Minibinder design against a Bacteroidota DUF4252 domain-containing protein

Target sequence: MRKITLLGIFIPILSFAQIDNKIEGLTLDMPCELEYTRNLGNQNNYACVVQDNNDRIKQYSVTVQNLFEDMNGLDQETLKAYKDQFLKTAKENATSNGEKTESIVLPNGQKALKIESYLTYSGHKFLNTSIVFLYKQKSFIVNLTTNDLEKSNNLTNRIKIK

Starting binder, 94 residues: MPNPFLNVRILLYDDDDGNVVIAIHIRAGPHQVVYEADSGDLDPDDDLEDIKDKLKDLIDKIKEDGDPDSKELAEKLEEVLEEIEEILEEVKEQ

Computed backbone of the complex, before any changes:
Amino acid sequence: MRKITLLGIFIPILSFAQIDNKIEGLTLDMPCELEYTRNLGNQNNYACVVQDNNDRIKQYSVTVQNLFEDMNGLDQETLKAYKDQFLKTAKENATSNGEKTESIVLPNGQKALKIESYLTYSGHKFLNTSIVFLYKQKSFIVNLTTNDLEKSNNLTNRIKIK
Amino acid sequence: MPNPFLNVRILLYDDDDGNVVIAIHIRAGPHQVVYEADSGDLDPDDDLEDIKDKLKDLIDKIKEDGDPDSKELAEKLEEVLEEIEEILEEVKEQ
């Protein structure tokens, strides 16, 4: 595997059964160690890739952005309304892009949005799954991009929020 | 500011022929761009111009809304374009 690296590193990472990654206050159970790659458009990006000998690729990534407004001073009703509107707008945008959406609840009871789409790169079909949510003054997008289309992914269960 | 969702993802992988593929997926509000290039066929002038054109079209669409959130998103996308130019140069040098 040649080391042409996304934002500095493309590493053939040994797959582990489970690794708890701590990313900006979020704990993620991933089969590889998420590493900071680059700030793109005021968003911190973290990624790791698992690629086997049969050209099956799984890229796990996390995009984190600090929210523009200070939410610490908001009462609970206003905070809930802001989060609901945030997820509603994300759903409308994803639907406009032709992506499949599903409103979900994370293990801690928090609302999130699951977005699924198929992308084609060089004639190869990839499934992209994104889980979008607000947590601790930040927006998170947890993503899995894979050409292993015969297996369901369980990206939601990898997100451990206390 | 309900959705300035700017999500830029870059995937590097080996295809069946051993060539490295760079794929870029950008979500910006209700818009998205997908771009890809094979490193073996990378022509920096042509490939960079293609992603620039796609991003400029996206920026123009976002500016049509005219509100302050759309203007801020467009400014961030211009920054992303500069960062992508740097990334493509790094990939070519490897």
């Amino acid at each position: 595997m040649r080391k042409i690296t996304l934002l500095g590193i493309f590493i053939p990472i040994l797959s582990f059964a489970q690794i708890d990654n701590k990313i900006e206050g979020l704990t993620l159970d991933m089969p590889c160690e998420l590493e900071y790659t680059r700030n793109l458009g005021n968003q911190n990006n973290y990624a790791c890739v698992v690629q086997d000998n049969n050209d099956r690729i799984k890229q796990y990534s996390v995009t984190v952005q600090n929210l523009f407004e200070d939410m610490n001073g908001l009462d609970q009703e206003t905070l809930k309304a802001y989060k609901d509107q945030f997820l509603k707008t994300a759903k409308e945008n994803a639907t406009s892009n032709g992506e499949k959406t599903e409103s979900i609840v994370l293990p801690n009871g928090q609302k999130a949005l699951k977005i699924e789409s198929y992308l084609t790169y060089s004639g190869h079909k990839f499934l992209n799954t994104s889980i979008v949510f607000l947590y601790k003054q930040k927006s998170f997008i947890v993503n899995l991009t894979t050409n292993d289309l015969e297996k369901s992914n369980n990206l939601t269960n990898r997100i451990k929020i206390k | 500011m309900p959705n300035p969702f700017l999500n830029v993802r870059i995937l590097l992988y080996d295809d069946d022929d051993g060539n490295v593929v760079i794929a870029i997926h950008i979500r910006a509000g209700p818009h998205q761009v997908v771009y890809e290039a094979d490193s073996g066929d990378l022509d920096p002038d042509d490939d960079l111009e293609d992603i620039k054109d796609k991003l400029k079209d996206l920026i123009d669409k976002i500016k049509e809304d005219g509100d302050p959130d759309s203007k801020e998103l467009a400014e961030k996308l211009e920054e992303v374009l500069e960062e992508i130019e740097e990334i493509l140069e790094e990939v070519k040098e490897q």

The site on this DUF4252 protein is a set of strands with adjoining helices and loops. The binder's first strand makes backbone hydrogen bonds to target Gln43 and Gln59, all three of its strands meet target Tyr121, and its second helix lies by target Arg38 and Leu40.

Structures and outcomes alike are computed, not measured, with each effect read from how the predicted interfaces score. Each design is made from, and compared with, the best so far, called the working design.

Design 1. The binder takes glutamate in place of Gln32 and alanine in place of Glu36, which hydrogen-bond to the backbones of target Asn97 and Ser122, respectively. The pair ranks worse and is dropped. Both bonds disappear, and Glu32 puts a negative charge near target Glu99. Lost bonding, repulsion or both could be responsible.

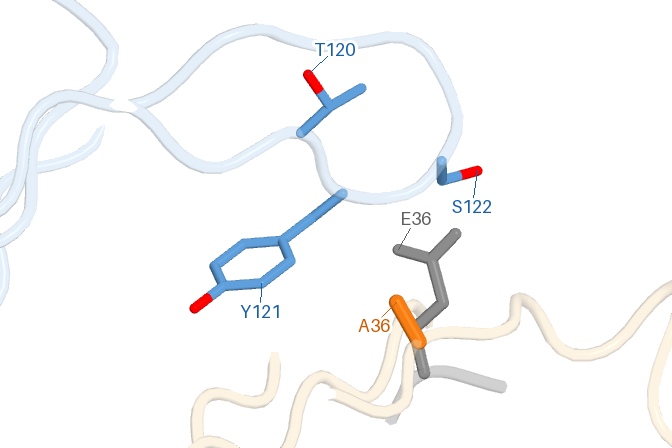
Alanine in place of Glu36 by target Tyr121 and Ser122, with the old side chain gray, the new one orange and target residues blue. These views use one predicted model apiece and draw its polar contacts as dashes; the description keeps to bonds found in a majority of the models.

Design 2. Isoleucine goes in place of Pro2, which has no stable contact, and leucine in place of Phe5, which rests on target Val132 and Ile141. The result is superior by the score and becomes the working design. Ile2 reaches target Tyr82 and Gln85, while Leu5 keeps the old ring's partners. Added nonpolar packing from this loop may explain the gain, though neither substitution is tested alone.

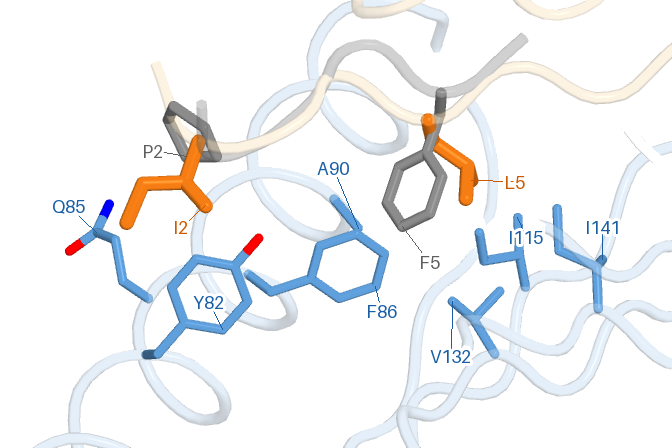
Isoleucine in place of Pro2 and leucine in place of Phe5, near target Tyr82, Gln85, Val132 and Ile141.

Design 3. This has threonine in place of Ile24, which grazes target Tyr121, and arginine in place of Glu79, at the fringe of target Gly41 and Asn42. The ranking hardly moves, and neither is kept. Arg79 hydrogen-bonds to target Asn42, but a peripheral polar bond competes with water and may be worth little.

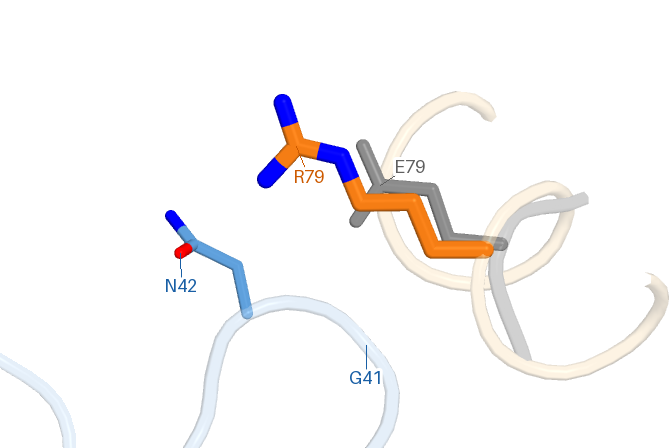
Arginine in place of Glu79, beside target Gly41 and Asn42.

Design 4. Glycine goes in place of Asn7, which bonds to target Thr63 and touches Ile141, and leucine in place of Arg27, which forms a salt bridge with target Glu99. The pair is predicted to be severely damaging and is discarded. The binder cannot be placed reliably, so new contacts are unknown. Both substitutions remove polar groups, and glycine may also loosen the first strand.

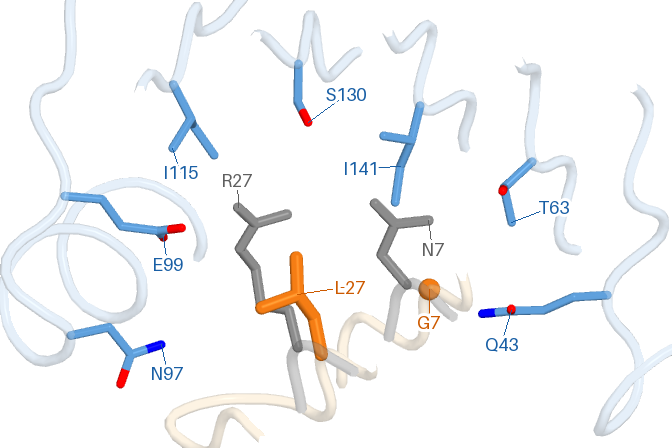
Glycine in place of Asn7 and leucine in place of Arg27, with target Thr63, Glu99 and Ile141.

Design 5. The substitutions are tyrosine in place of His25, which lies against target Leu119, and leucine in place of Gly29, a loop residue skimming target Asn93 and Asn97. This ranks far worse and is dropped. No dependable binding arrangement emerges, so contacts offer no explanation. The larger ring might crowd the interface, or the loop might need glycine's flexibility.

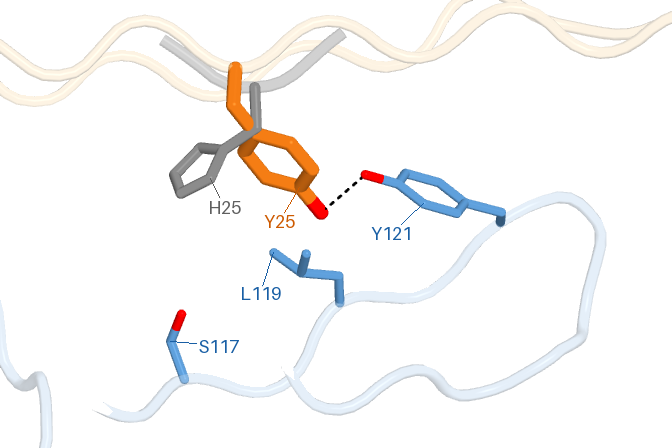
Tyrosine in place of His25, with target Ser117, Leu119 and Tyr121.

Design 6. Arginine comes in place of Tyr13, which sits against target Ile57 and Phe126, and valine in place of Ala23, which touches target Tyr121. The pair is predicted to be tolerated, without gain, and is not kept. Arg13 makes only glancing contact, while Val23 still meets the target tyrosine. New hydrogen bonds from the first strand to target Ser61 and Gln59 may offset the lost aromatic packing.

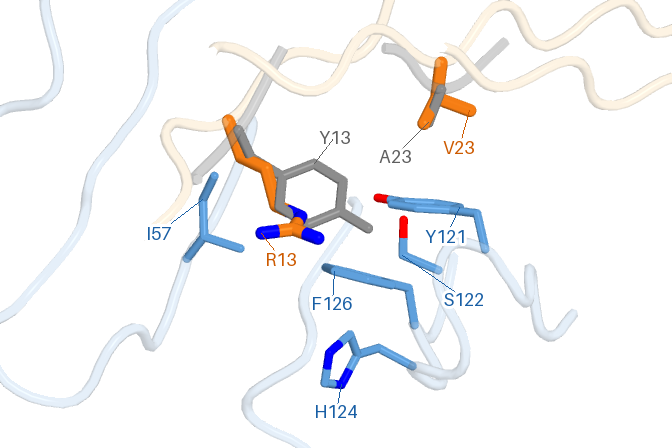
Arginine in place of Tyr13 and valine in place of Ala23, near target Ile57, Tyr121 and Phe126.

Design 7. The binder takes glycine in place of Ala23 and aspartate in place of Glu36. Both old residues touch target Tyr121, and Glu36 also bonds to the backbone of target Ser122. The change is computed to be favorable, and both join the working design. Gly23 largely withdraws from the ring, while Asp36 keeps the old contacts and adds a second hydrogen bond to the serine. Binder Asn3 also gains a bond to target Asp70. Shorter side chains may seat this patch better, but their contributions cannot be separated.

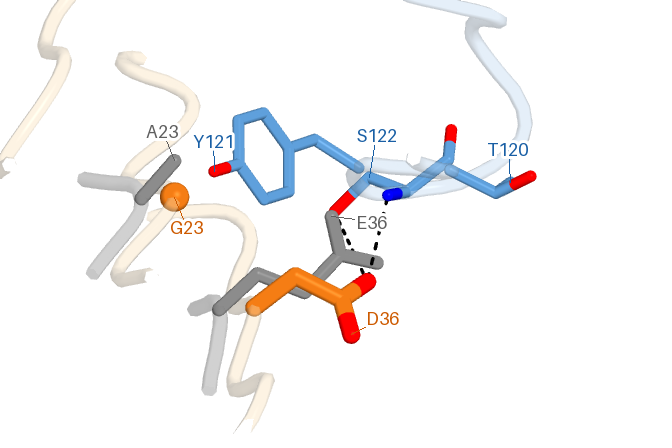
Glycine in place of Ala23 and aspartate in place of Glu36, by target Tyr121 and Ser122.

Design 8. Phenylalanine goes in place of Tyr13, whose ring lies among target Ile57, His124 and Phe126. The substitution is expected to help and is carried forward. Phe13 retains those partners and adds target Tyr121, and binder Arg27 picks up a bond to target Ser130. Without its hydroxyl, the ring probably settles more easily into this largely nonpolar patch.

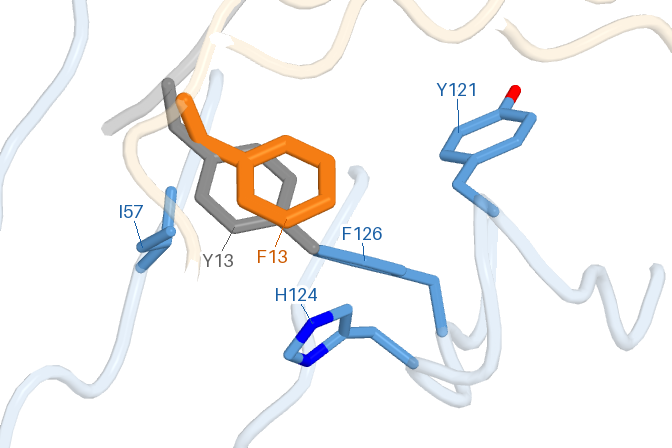
Phenylalanine in place of Tyr13, among target Ile57, Tyr121, His124 and Phe126.

Design 9. This has valine in place of Leu6, which meets target Gln43 through packing and a backbone hydrogen bond, and lysine in place of Ile24, which brushes target Tyr121. It is far inferior by the score and is set aside. Val6 keeps the bond but loses the packing, and Lys24 remains marginal to the interface. These local changes hardly explain so large a drop. A charge at position 24 might disturb the binder's own fold.

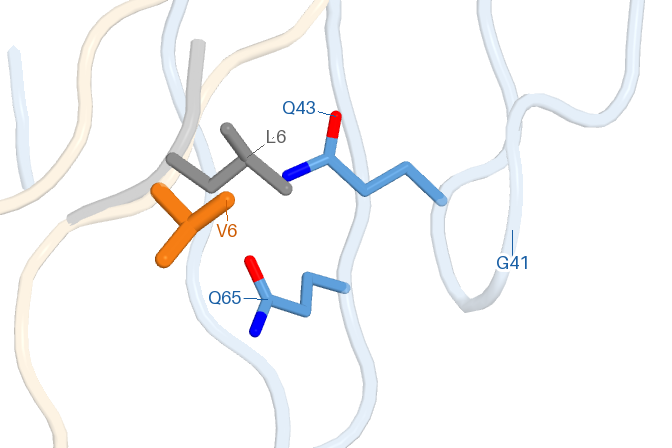
Valine in place of Leu6, near target Gly41, Gln43 and Gln65.

Design 10. Tyrosine returns in place of Phe13, which contacts target Ile57, Tyr121, His124 and Phe126, with asparagine in place of Val34, another partner of that Tyr121. The pair is expected to hurt and is not adopted. Tyr13 bonds to the backbone of target Tyr121 but packs less widely, and Asn34 only grazes target Leu119. Reduced nonpolar cover on the target tyrosine is a plausible cause.

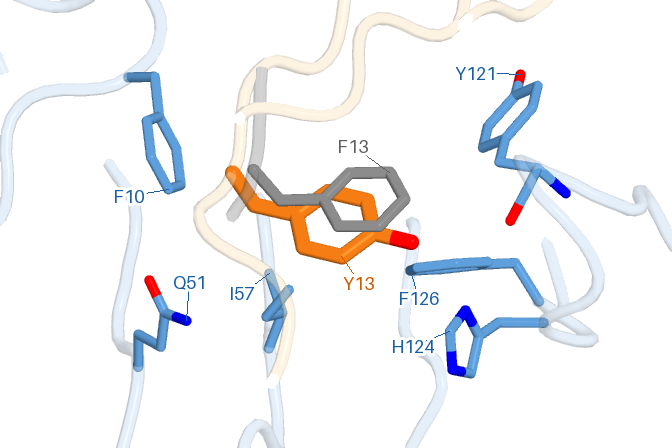
Tyrosine in place of Phe13, with target Ile57, Tyr121 and Phe126.

Design 11. Tyrosine in place of Phe13, in the same aromatic patch, now comes with serine in place of Asp45, a first-helix residue with no lasting target contact. The score is about level, so the working design stands. Tyr13 trades packing against target Tyr121 for a hydrogen bond to target Asn147, and Ser45 stays out of the interface. The new bond or the serine may compensate, so phenylalanine's advantage may depend on context.

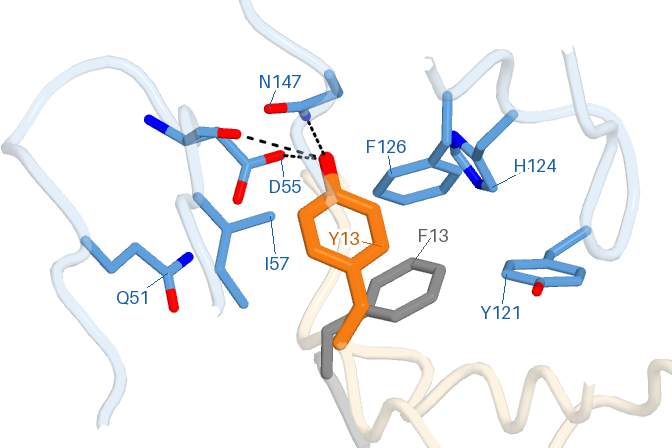
Tyrosine in place of Phe13, with target Ile57, His124, Phe126 and Asn147.

Design 12. Lysine goes in place of Asp15, which leans on target His124. This is computed to be unfavorable, and aspartate stays. Lys15 scarcely reaches the histidine, and binder Phe13 and Asp36 lose packing against target Tyr121 and Ser122, respectively. The short acid probably suits the histidine better than a long, positive chain does, steadying the neighboring contacts.

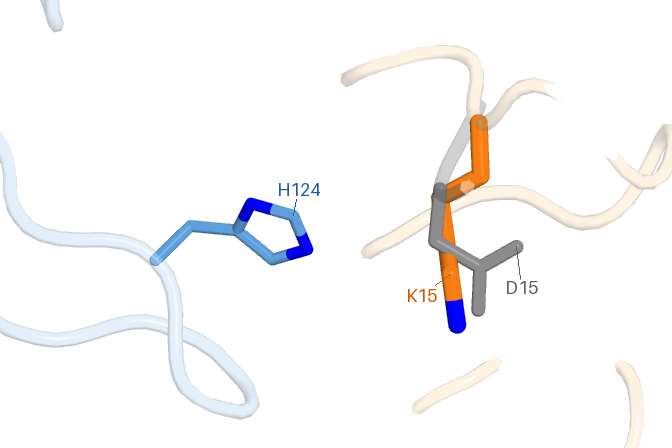
Lysine in place of Asp15, beside target His124.

Design 13. The substitutions are valine in place of Ile2, which rests on target Tyr82 and Gln85, and asparagine in place of Gly23, which skims target Tyr121. Together they rank far worse and are dropped. Val2 keeps the same partners, and Asn23 both touches and hydrogen-bonds to target Tyr121, yet binder Phe13 loses that ring. Binder Asn3 and Leu5 also lose target Asp70 and Ala90. Valine at 23 is tolerated in design 6, so size alone is a doubtful explanation. The polar amide or a shifted opening loop may matter more.

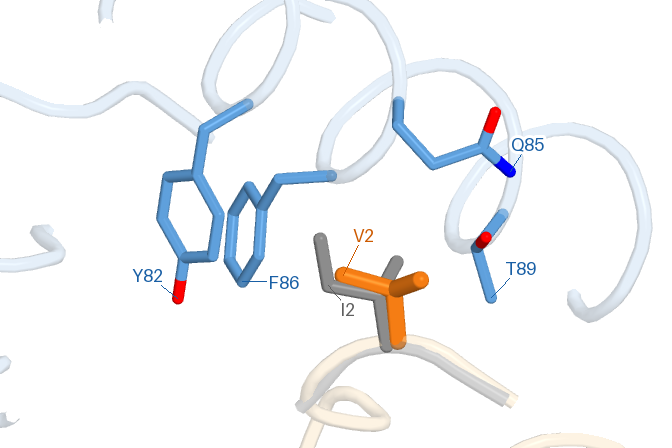
Valine in place of Ile2, near target Tyr82, Gln85 and Phe86.

Design 14. Histidine goes in place of Arg27, which pairs with target Glu99, touches Ile115 and bonds to Ser130. The substitution is predicted to be damaging, and arginine is retained. His27 hydrogen-bonds to the glutamate, but the salt bridge and the other two partners are gone. Arginine's reach and positive charge both appear useful here.

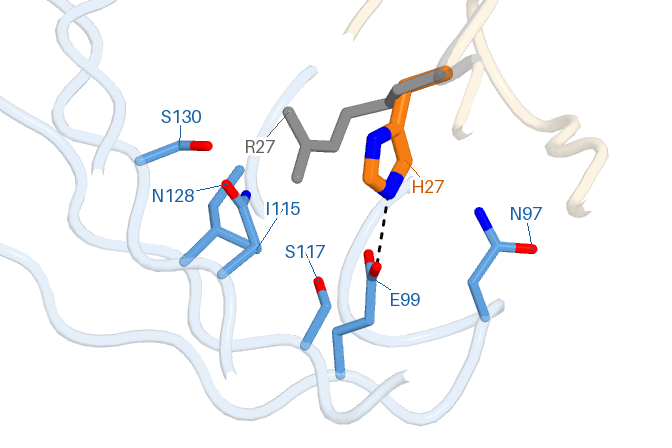
Histidine in place of Arg27, with target Glu99, Ile115 and Ser130.

Design 15. The binder takes proline in place of Asp16, which brushes target His124, and phenylalanine in place of Val80, which sits on target Leu40. The effect is computed to be neutral, and neither is kept. Pro16 remains peripheral, and Phe80 only grazes target Arg38 and Leu40, suggesting that the larger ring finds no pocket to fill.

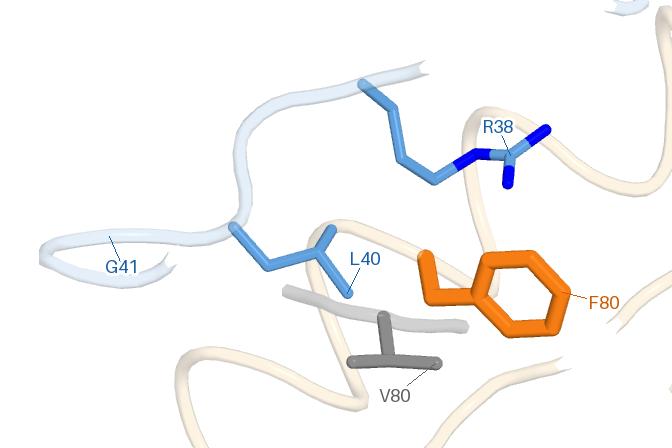
Phenylalanine in place of Val80, near target Arg38, Leu40 and Gly41.

The best overall is design 8, which ranks far better than the start and has a confidently predicted interface. Its new residues are Ile2, Leu5, Phe13, Gly23 and Asp36.

Final sequence: MINPLLNVRILLFDDDDGNVVIGIHIRAGPHQVVYDADSGDLDPDDDLEDIKDKLKDLIDKIKEDGDPDSKELAEKLEEVLEEIEEILEEVKEQ

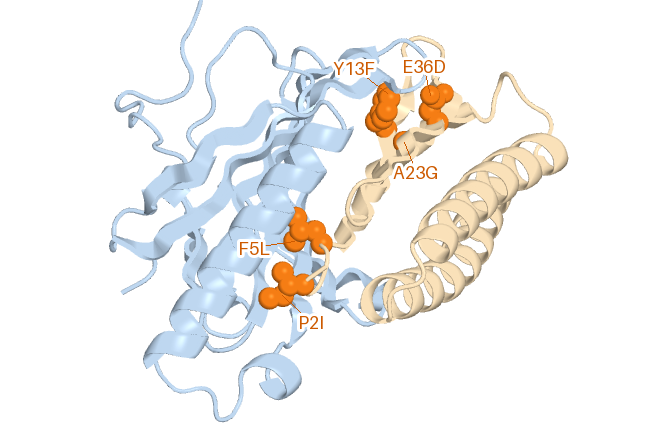
The final complex, with the target pale blue, the binder pale orange and side chains that differ from the start as orange spheres.

The predictions favor nonpolar packing in two regions. Binder Ile2 and Leu5, advantageous as a pair, cover target Tyr82, Phe86, Val132 and Ile141. Binder Leu11, Phe13 and Val34 surround target Tyr121, with phenylalanine at 13 the only gain traced to a single substitution. Beside them, the favored pairing is glycine at 23 with aspartate at 36, which hydrogen-bonds to target Ser122.

Among polar contacts, the predictions favor a long, positive side chain at binder position 27, facing target Glu99, and a short acid at 15, facing target His124. The best design also keeps its first-strand hydrogen bonds, including those of Asn7 and Arg9, and sets second-helix glutamates against target Arg38.

The predictions argue against histidine at 27 and lysine at 15. The binder combinations Gly7 with Leu27, Tyr25 with Leu29, Val6 with Lys24, and Val2 with Asn23 fare worst, and Glu32 with Ala36 and Tyr13 with Asn34 are also disfavored. A new hydrogen bond does not reliably improve the predicted interface, particularly when existing packing is lost with it.